A binder for this glutaredoxin family protein from Virgibacillus faced a chemically mixed site. Hydrophobic side chains and glycines with exposed backbone lay beside acidic, basic and amide groups, so covering the greasy surface also meant accommodating its polar neighbours. The binder was a nanobody, numbered here sequentially along its chain, as is the target. All structures and effects came from a computer model's assessment of the interface, and none was measured.

Target sequence: MNERNVIVYVSDDCSQCDKLLAHLNTLNVNFQTKNVSENHEYMEQLQEKGVFGTPVTFVDDQMVLGLQKNKINRILSAGNQGSTFFSSEYGSY

Starting nanobody: EVQLVESGGGLVQAGESLRLSCAASGSISNIKLMGWYRQPPGKQREGVAAIDDDGFTMYAESVKGRFAISKANAKNTVYLQMNSLRPEDTAVYYCKVVTSTGSYWGQGTQVTVSS

Predicted structure:
């Protein structure tokens, strides 16, 4: 189980989605993909949150619209609470 | 409590412009997203435009090139400039604000575009 809950909503034939997934893979972050083209329930989930396009990334409860690589990086870094490297820091306080 | 107040709706002729405003007030925490949604008569509510806390914008395909979203951070206000209006833009327009603690909807403002 990774330290963060990362969910990415994507659709078929979406080049921005492909670029976003590639970016997440370079970050070595576990994530779940929800393809709205394959499951209408995923589209309903987006609509309930008021979102109308893909890709959309959720890092825990924070929403990132589109291909905003730097914003994803910033959110992951700001929430770095228990990465293995920093776990010893909380133990030493 | 966060309150959202939309303004700027009305009745216009096709080809004319309107500018909507939505001011957020109350117990506002960090605003992460502001957006505009619309519900045409007898139809499901649909997204129109959104702007995030970094100024990244997203538009529905049907309004690209005609509508422009912007914000005034100091006033916690989002705007929607609607140009070249068409009868199919007729809808109740809702403001939405997403904060670190929750999301909020405005009461809606009617936009009616006559041919």
């Amino acid at each position: 189980m990774n330290e963060r809950n990362v969910i990415v909503y994507v659709s078929d034939d979406c080049s921005q989605c492909d670029k976003l997934l590639a970016h997440l893979n370079t970050l070595n972050v576990n994530f779940q993909t929800k393809n709205v083209s394959e499951n209408h329930e995923y589209m309903e989930q987006l609509q309930e949150k008021g979102v109308f396009g893909t890709p959309v990334t959720f890092v825990d409860d924070q929403m990132v619209l589109g291909l905003q690589k730097n914003k994803i990086n910033r959110i992951l870094s700001a929430g770095n609470q228990g990465s293995t490297f920093f776990s010893s820091e909380y133990g030493s306080y | 409590e966060v309150q959202l107040v939309e303004s700027g709706g009305g009745l216009v002729q096709a080809g004319e412009s309107l500018r909507l405003s939505c001011a957020a007030s109350g117990s506002i925490s960090n605003i992460k997203l502001m957006g505009w949604y619309r519900q045409p008569p007898g139809k499901q509510r649909e997204g129109v435009a959104a702007i995030d806390d970094d100024g990244f914008t997203m538009y529905a395909e049907s309004v690209k090139g005609r509508f422009a979203i912007s914000k005034a951070n100091a006033k916690n206000t989002v705007y929607l400039q609607m140009n070249s209006l068409r009868p199919e833009d007729t809808a109740v327009y809702y403001c939405k604000v997403v904060t670190s603690t929750g999301s909020y909807w405005g009461q809606g403002t009617q936009v009616t575009v006559s041919s």

Each trial altered the best design so far, called the incumbent, and was compared with it.

## Trial 1: Leucine at 56

With p.Phe56Leu, in the nanobody's CDR2, predicted binding was reduced. Phe56 had rested against Leu65, Gly66 and Gln68 of the target, whereas the leucine variant could not be placed reliably. Hydrophobicity alone was apparently insufficient here, and the starting design remained the incumbent.

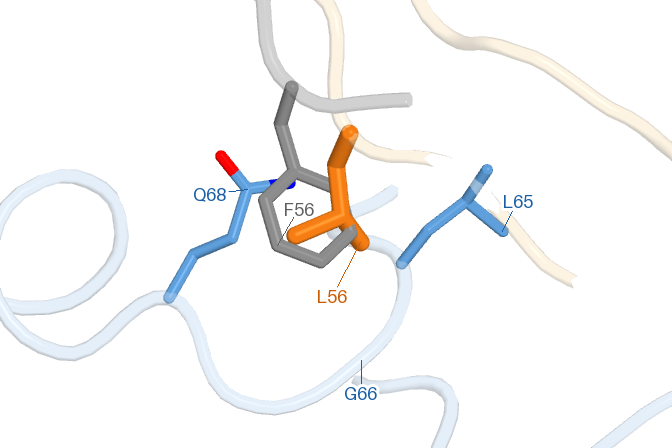
The p.Phe56Leu replacement near target Leu65, Gly66 and Gln68, with the old side chain gray, the new one orange and target residues blue. The close-ups each come from a single predicted structure, whose polar contacts are dashed; the text goes by what most predictions agree on, which may be fewer bonds.

## Trial 2: Asparagine at 56

The replacement p.Phe56Asn came out behind in the prediction. A small amide offered much less nonpolar surface than the ring that had covered target Leu65 and Gly66, a possible reason, although no dependable pose emerged to confirm it.

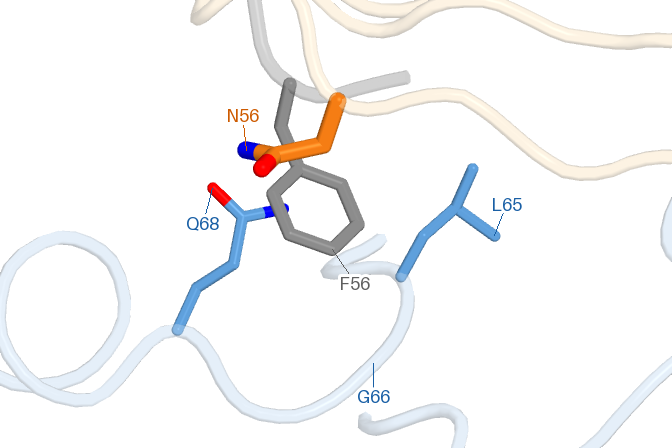
The p.Phe56Asn replacement beside target Leu65, Gly66 and Gln68.

## Trial 3: Isoleucine at 56

A design carrying p.Phe56Ile was predicted to bind worse. Its position on the target was uncertain, but branched isoleucine may have been a poor substitute for a flat ring lying over target Gly66. Phe56 stayed.

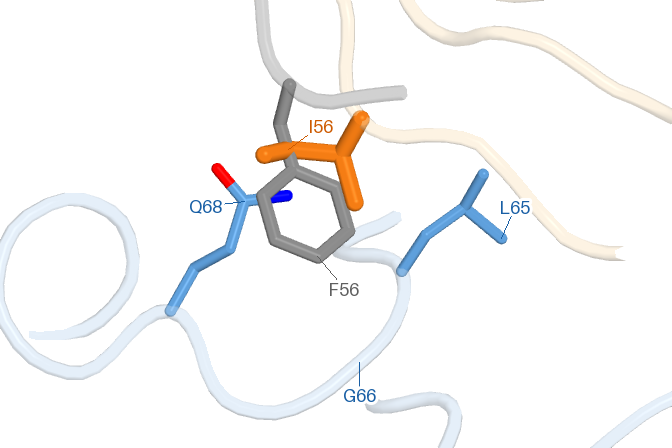
Target Leu65, Gly66 and Gln68 around p.Phe56Ile.

## Trial 4: Glutamine at 32

Predicted affinity increased with p.Lys32Gln in CDR1. Lys32 had only grazed the target's Lys71, while Gln32 formed a hydrogen bond to the backbone of target Asp61. The gain plausibly came from that bond and from removing a positive charge near another. This design became the incumbent.

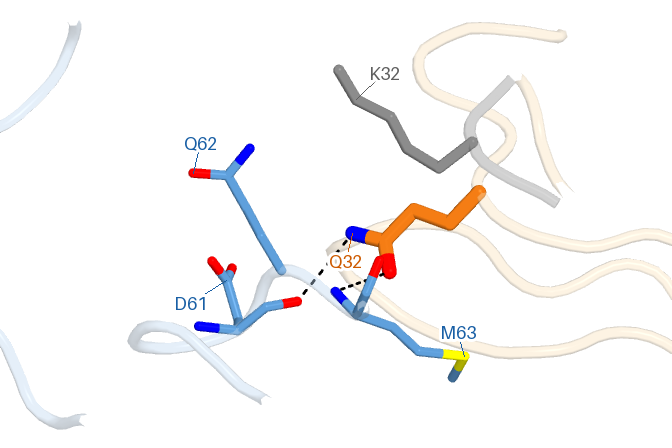
The p.Lys32Gln replacement with target Asp61, Gln62 and Met63.

## Trial 5: Proline at 50, lysine at 54

When p.Ala50Pro and p.Asp54Lys were combined in CDR2, the modelled interface deteriorated sharply. Ala50 had touched target Phe52, and Asp54 had formed salt bridges with target Lys71 and Arg74. The variant had no trustworthy pose. Proline could have distorted the backbone and lysine could have repelled the basic pair, but the effects were not separable.

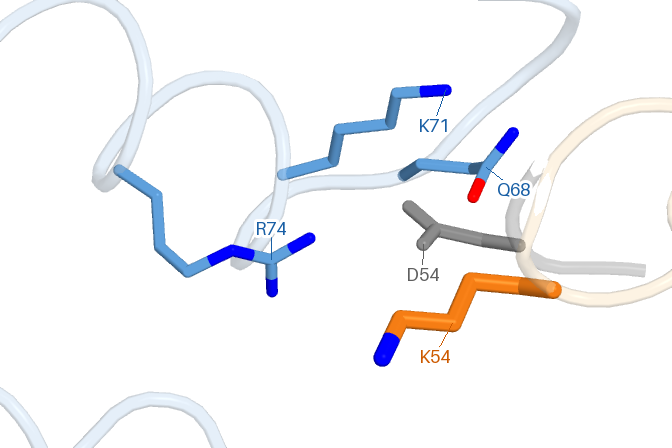
The p.Asp54Lys replacement near target Gln68, Lys71 and Arg74.

## Trial 6: Arginine at 100, serine at 102

The CDR3 pair p.Ser100Arg and p.Gly102Ser came out ahead in the prediction. Neither original residue had made steady contact, nor did Ser102, but Arg100 reached target Asp61 and Gln62, bringing positive charge near an acid. The binder's Gln32 also gained contact with target Gln62, and its Leu33 with target Gly50. Arginine was the more visible contributor, though neither replacement was tested alone. Both were carried forward.

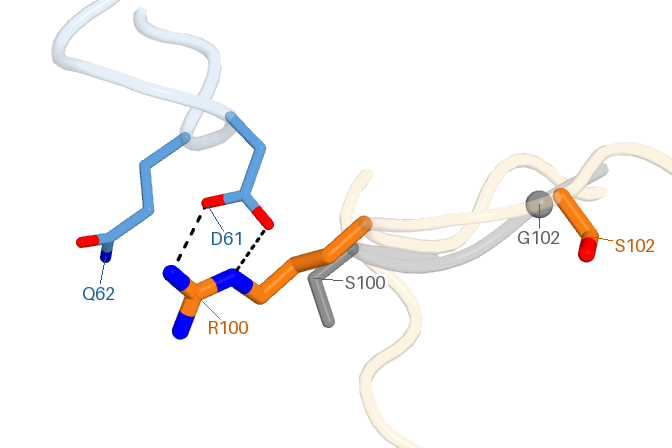
The p.Ser100Arg and p.Gly102Ser replacements with target Asp61 and Gln62.

## Trial 7: Proline at 33

In CDR1, p.Leu33Pro greatly reduced predicted binding. Leu33 had fitted against target Gly50, Met63 and Leu65, and with proline the model found no convincing arrangement. Shorter reach and a constrained backbone were both possible causes. Leucine was retained.

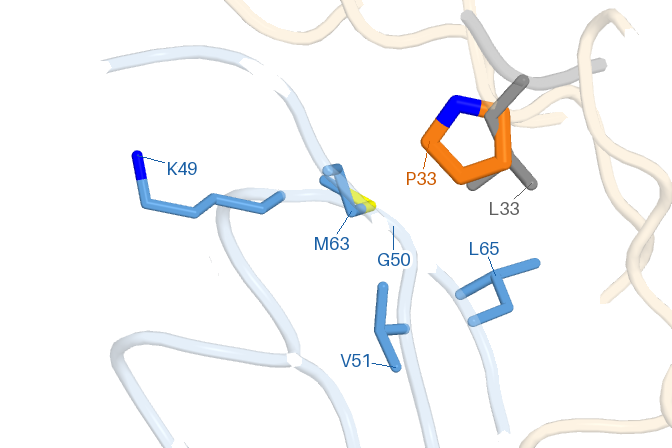
The p.Leu33Pro replacement amid target Lys49, Gly50, Val51, Met63 and Leu65.

## Trial 8: Glutamate at 33

The p.Leu33Glu variant fell far behind in the prediction. Its pose was unresolved, but a carboxylate in leucine's place, against target Met63 and Leu65, would probably have lost water without finding a compensating partner.

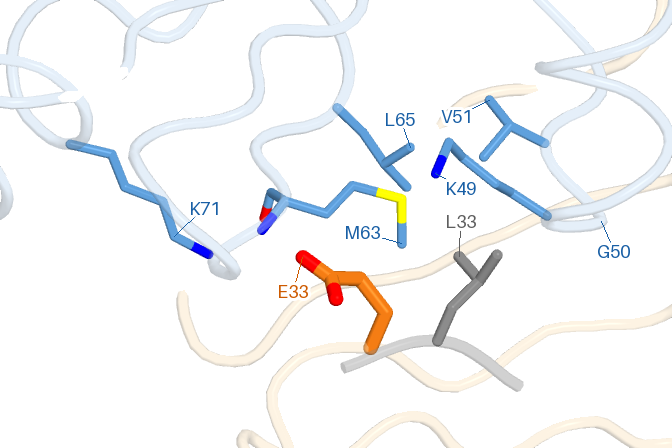
Target Lys49, Gly50, Val51, Met63, Leu65 and Lys71 around p.Leu33Glu.

## Trial 9: Leucine at 50

Predicted binding was essentially unchanged by p.Ala50Leu. Alanine had touched only target Phe52, and leucine added Val51 and Leu65, but the binder's Met58 lost its own contact with Phe52. The extra bulk seemed to redistribute packing without improving it, and the incumbent stood.

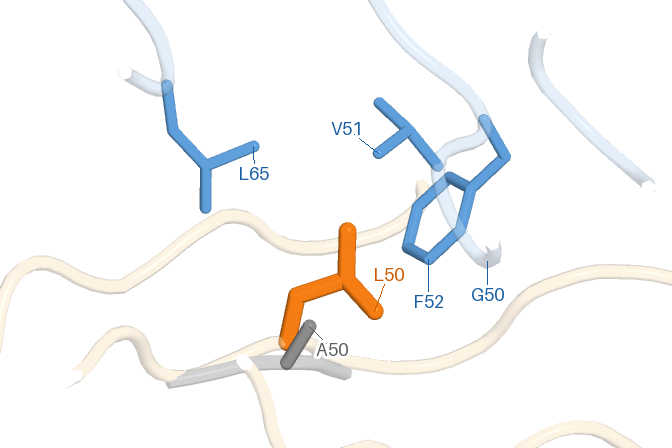
The p.Ala50Leu replacement beside target Gly50, Val51, Phe52 and Leu65.

## Trial 10: Tyrosines at 56 and 58

Together, p.Phe56Tyr and p.Met58Tyr in CDR2 caused a large decrease in predicted affinity. Tyr56 kept target Leu65 and Gln68 but lost Gly66. Met58 had spanned target Val51, Phe52, Gly53 and Leu65, whereas Tyr58 met only Phe52. A rigid ring perhaps followed this surface less well than flexible methionine, though either replacement could have been responsible. Neither was kept.

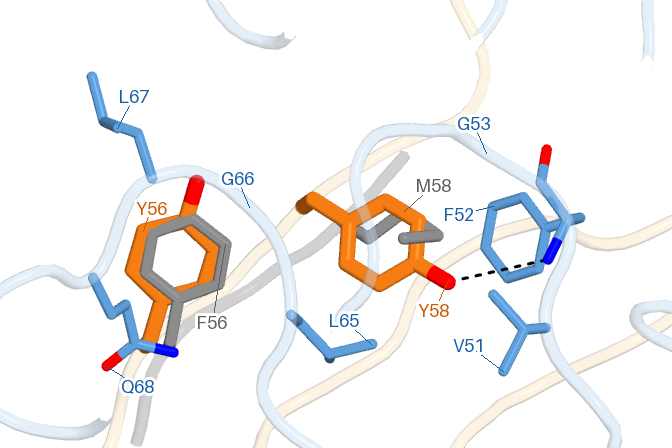
The p.Met58Tyr and p.Phe56Tyr replacements with target Val51, Phe52, Gly53, Leu65, Gly66, Leu67 and Gln68.

## Trial 11: Lysine at 32, glutamine at 54

The design with p.Gln32Lys and p.Asp54Gln was predicted to bind much worse. It gave up the glutamine that had bonded to the backbone of target Asp61 and Met63, and the aspartate that had paired with target Lys71 and Arg74. No reliable complex emerged. Trial 4 suggested that restoring lysine explained some of the loss, leaving the share of Gln54 unknown.

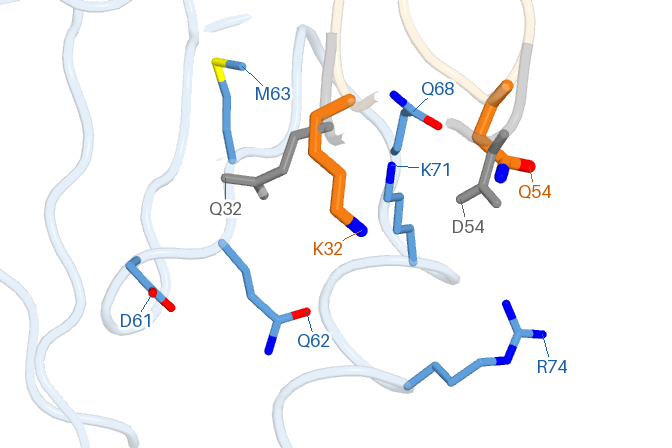
The p.Asp54Gln and p.Gln32Lys replacements with target Asp61, Gln62, Met63, Gln68, Lys71 and Arg74.

## Trial 12: Tyrosine at 33

With p.Leu33Tyr, the modelled interface deteriorated markedly. Tyrosine preserved leucine's contacts with target Gly50 and Met63 and added hydrogen bonds to the backbone of Lys49 and Gly50, but no longer touched Leu65. The new bonds apparently could not compensate for a poorer hydrophobic fit, so Leu33 remained.

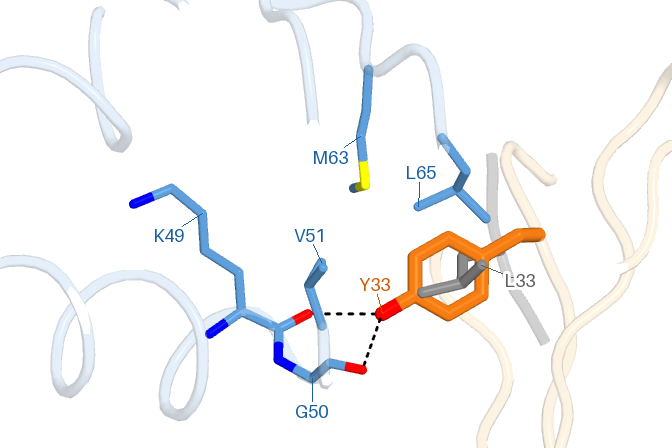
The p.Leu33Tyr replacement among target Lys49, Gly50, Val51, Met63 and Leu65.

## Trial 13: Phenylalanine at 59

The CDR2 replacement p.Tyr59Phe finished about level in the prediction. Both rings merely brushed target Phe52, suggesting that the hydroxyl contributed little to the interface. The incumbent kept tyrosine.

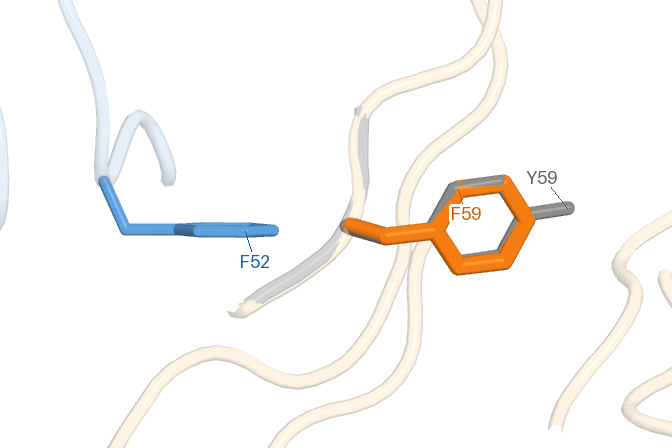
The p.Tyr59Phe replacement and target Phe52.

## Trial 14: Tryptophan at 54

Predicted binding was improved by p.Asp54Trp. Aspartate's salt bridges with target Lys71 and Arg74 gave way to packing against Asn70, Lys71 and Arg74, all in a helix. A broad indole ring can cover the aliphatic stems of basic side chains and interact with their charges, which may have been worth more than ion pairs competing with water. This design became the incumbent.

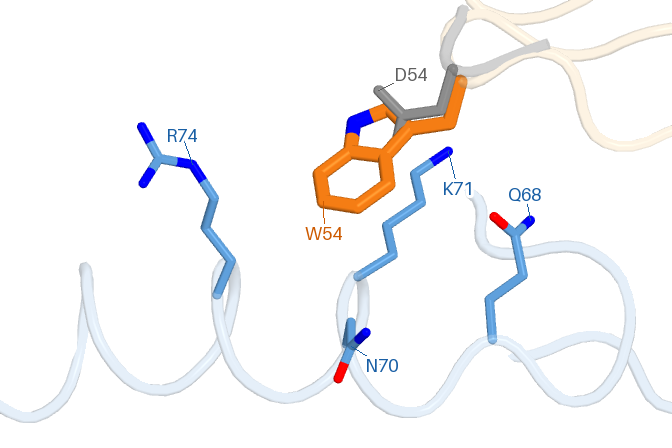
The p.Asp54Trp replacement beside target Gln68, Asn70, Lys71 and Arg74.

## Trial 15: Leucine at 50 with Trp54

On the new incumbent, p.Ala50Leu left predicted affinity about the same. Leucine added target Val51 to alanine's contact with Phe52. However, the binder's framework Tyr37 lost contact with Phe52, and its Lys96 lost a hydrogen bond to the backbone of target Glu48. Gains and losses again seemed to cancel, and alanine stayed.

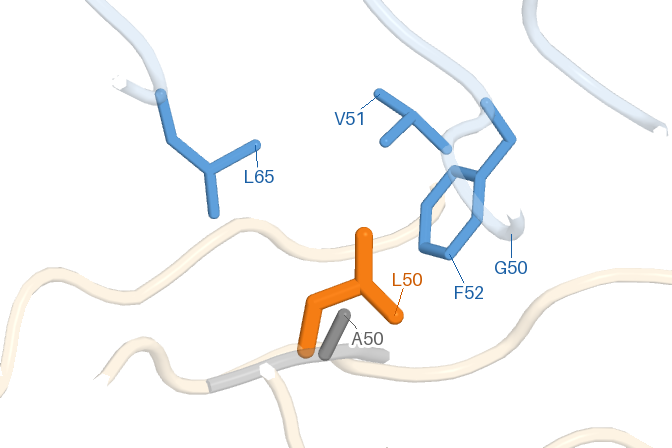
Target Gly50, Val51, Phe52 and Leu65 around p.Ala50Leu.

## Trial 16: Tryptophan at 98

The CDR3 replacement p.Val98Trp came out far behind in the prediction and was discarded. Valine had lightly touched target Lys49 and Met63, while tryptophan packed against Met63. These contacts did not explain the loss.

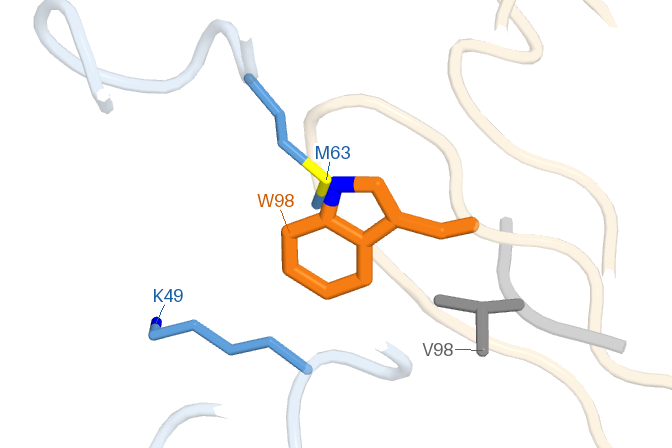
The p.Val98Trp replacement near target Lys49 and Met63.

## Trial 17: Glutamine at 33, asparagine at 56

Combining p.Leu33Gln with p.Phe56Asn lowered predicted affinity substantially. Both original side chains had leaned on target Leu65, and with amides in their places the pose was indeterminate. Lost nonpolar packing was a likely cause. Asn56 had already been unfavorable alone, so Gln33 could not be judged separately.

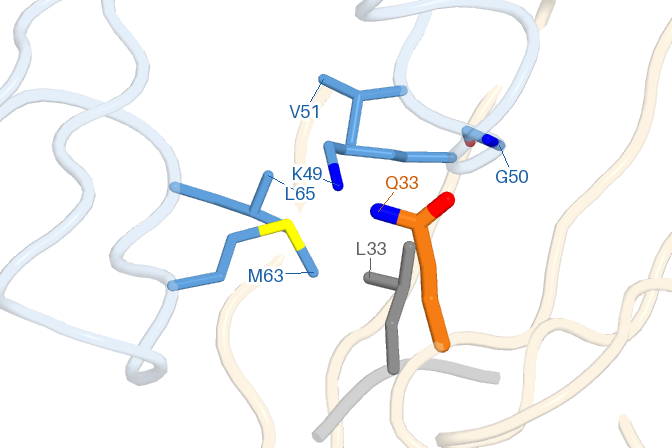
The p.Leu33Gln replacement with target Lys49, Gly50, Val51, Met63 and Leu65.

## Trial 18: Asparagine at 32, threonine at 56

The pair p.Gln32Asn and p.Phe56Thr made little difference to predicted binding. Asn32 preserved glutamine's hydrogen bonds to the backbone of target Asp61 and Met63, and its packing against Gln62 and Met63. Thr56 gave up target Leu65 and Gly66 but kept Gln68 and hydrogen-bonded to it. Elsewhere, binder Val98 settled against target Lys49, and binder Arg100 lost a salt bridge with target Asp61. A ring at 56 was thus dispensable in this setting, perhaps because the new bond compensated. The incumbent was retained.

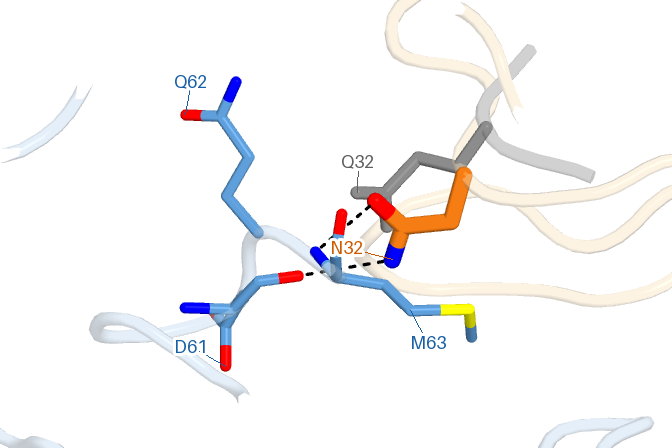
The p.Gln32Asn replacement beside target Asp61, Gln62 and Met63.

## Trial 19: Histidine at 96

With p.Lys96His in CDR3, the modelled interface was about as good as before. Lysine's hydrogen bond to the backbone of target Glu48 gave way to faint contact with Lys49 and Gly50, and binder Met58 lost contact with target Gly53. Neither interaction appeared critical, and histidine was not adopted.

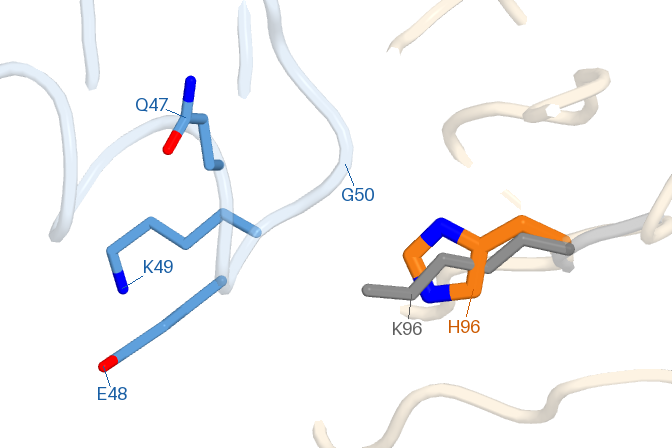
The p.Lys96His replacement near target Gln47, Glu48, Lys49 and Gly50.

## The resulting design

The best design was that of trial 14, carrying p.Lys32Gln, p.Asp54Trp, p.Ser100Arg and p.Gly102Ser. It came out far ahead of the start in the prediction, with a confidently modelled interface.

Final nanobody: EVQLVESGGGLVQAGESLRLSCAASGSISNIQLMGWYRQPPGKQREGVAAIDDWGFTMYAESVKGRFAISKANAKNTVYLQMNSLRPEDTAVYYCKVVTRTSSYWGQGTQVTVSS

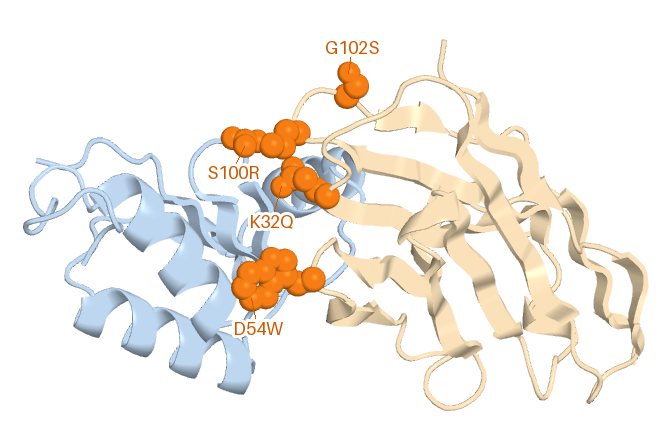
The whole final complex, with the target pale blue, the binder pale orange and side chains differing from the start as orange spheres.

## What the target asked of a binder

At the hydrophobic centre, the predictions favored binder Leu33 against target Gly50, Met63 and Leu65, with Met58 and Phe56 sharing Leu65. Threonine at 56 was tolerated alongside Asn32 and Trp54. Binder Tyr37 and Ala50 helped cover target Phe52, and enlarging Ala50 to leucine brought no advantage.

Around this centre, they favored a neutral amide at binder position 32 for the backbone of target Asp61 and Met63, and tryptophan at 54 across target Asn70, Lys71 and Arg74. Arg100, introduced with Ser102, complemented target Asp61. Binder Asp52 and Asp53 paired with target Lys71 but were never varied.

The predictions argued against proline, glutamate or tyrosine at binder position 33, lysine at 32, leucine, isoleucine or asparagine at 56, tryptophan at 98, and paired tyrosines at 56 and 58. The combinations of Pro50 with Lys54, Lys32 with Gln54, and Gln33 with Asn56 were also disfavored.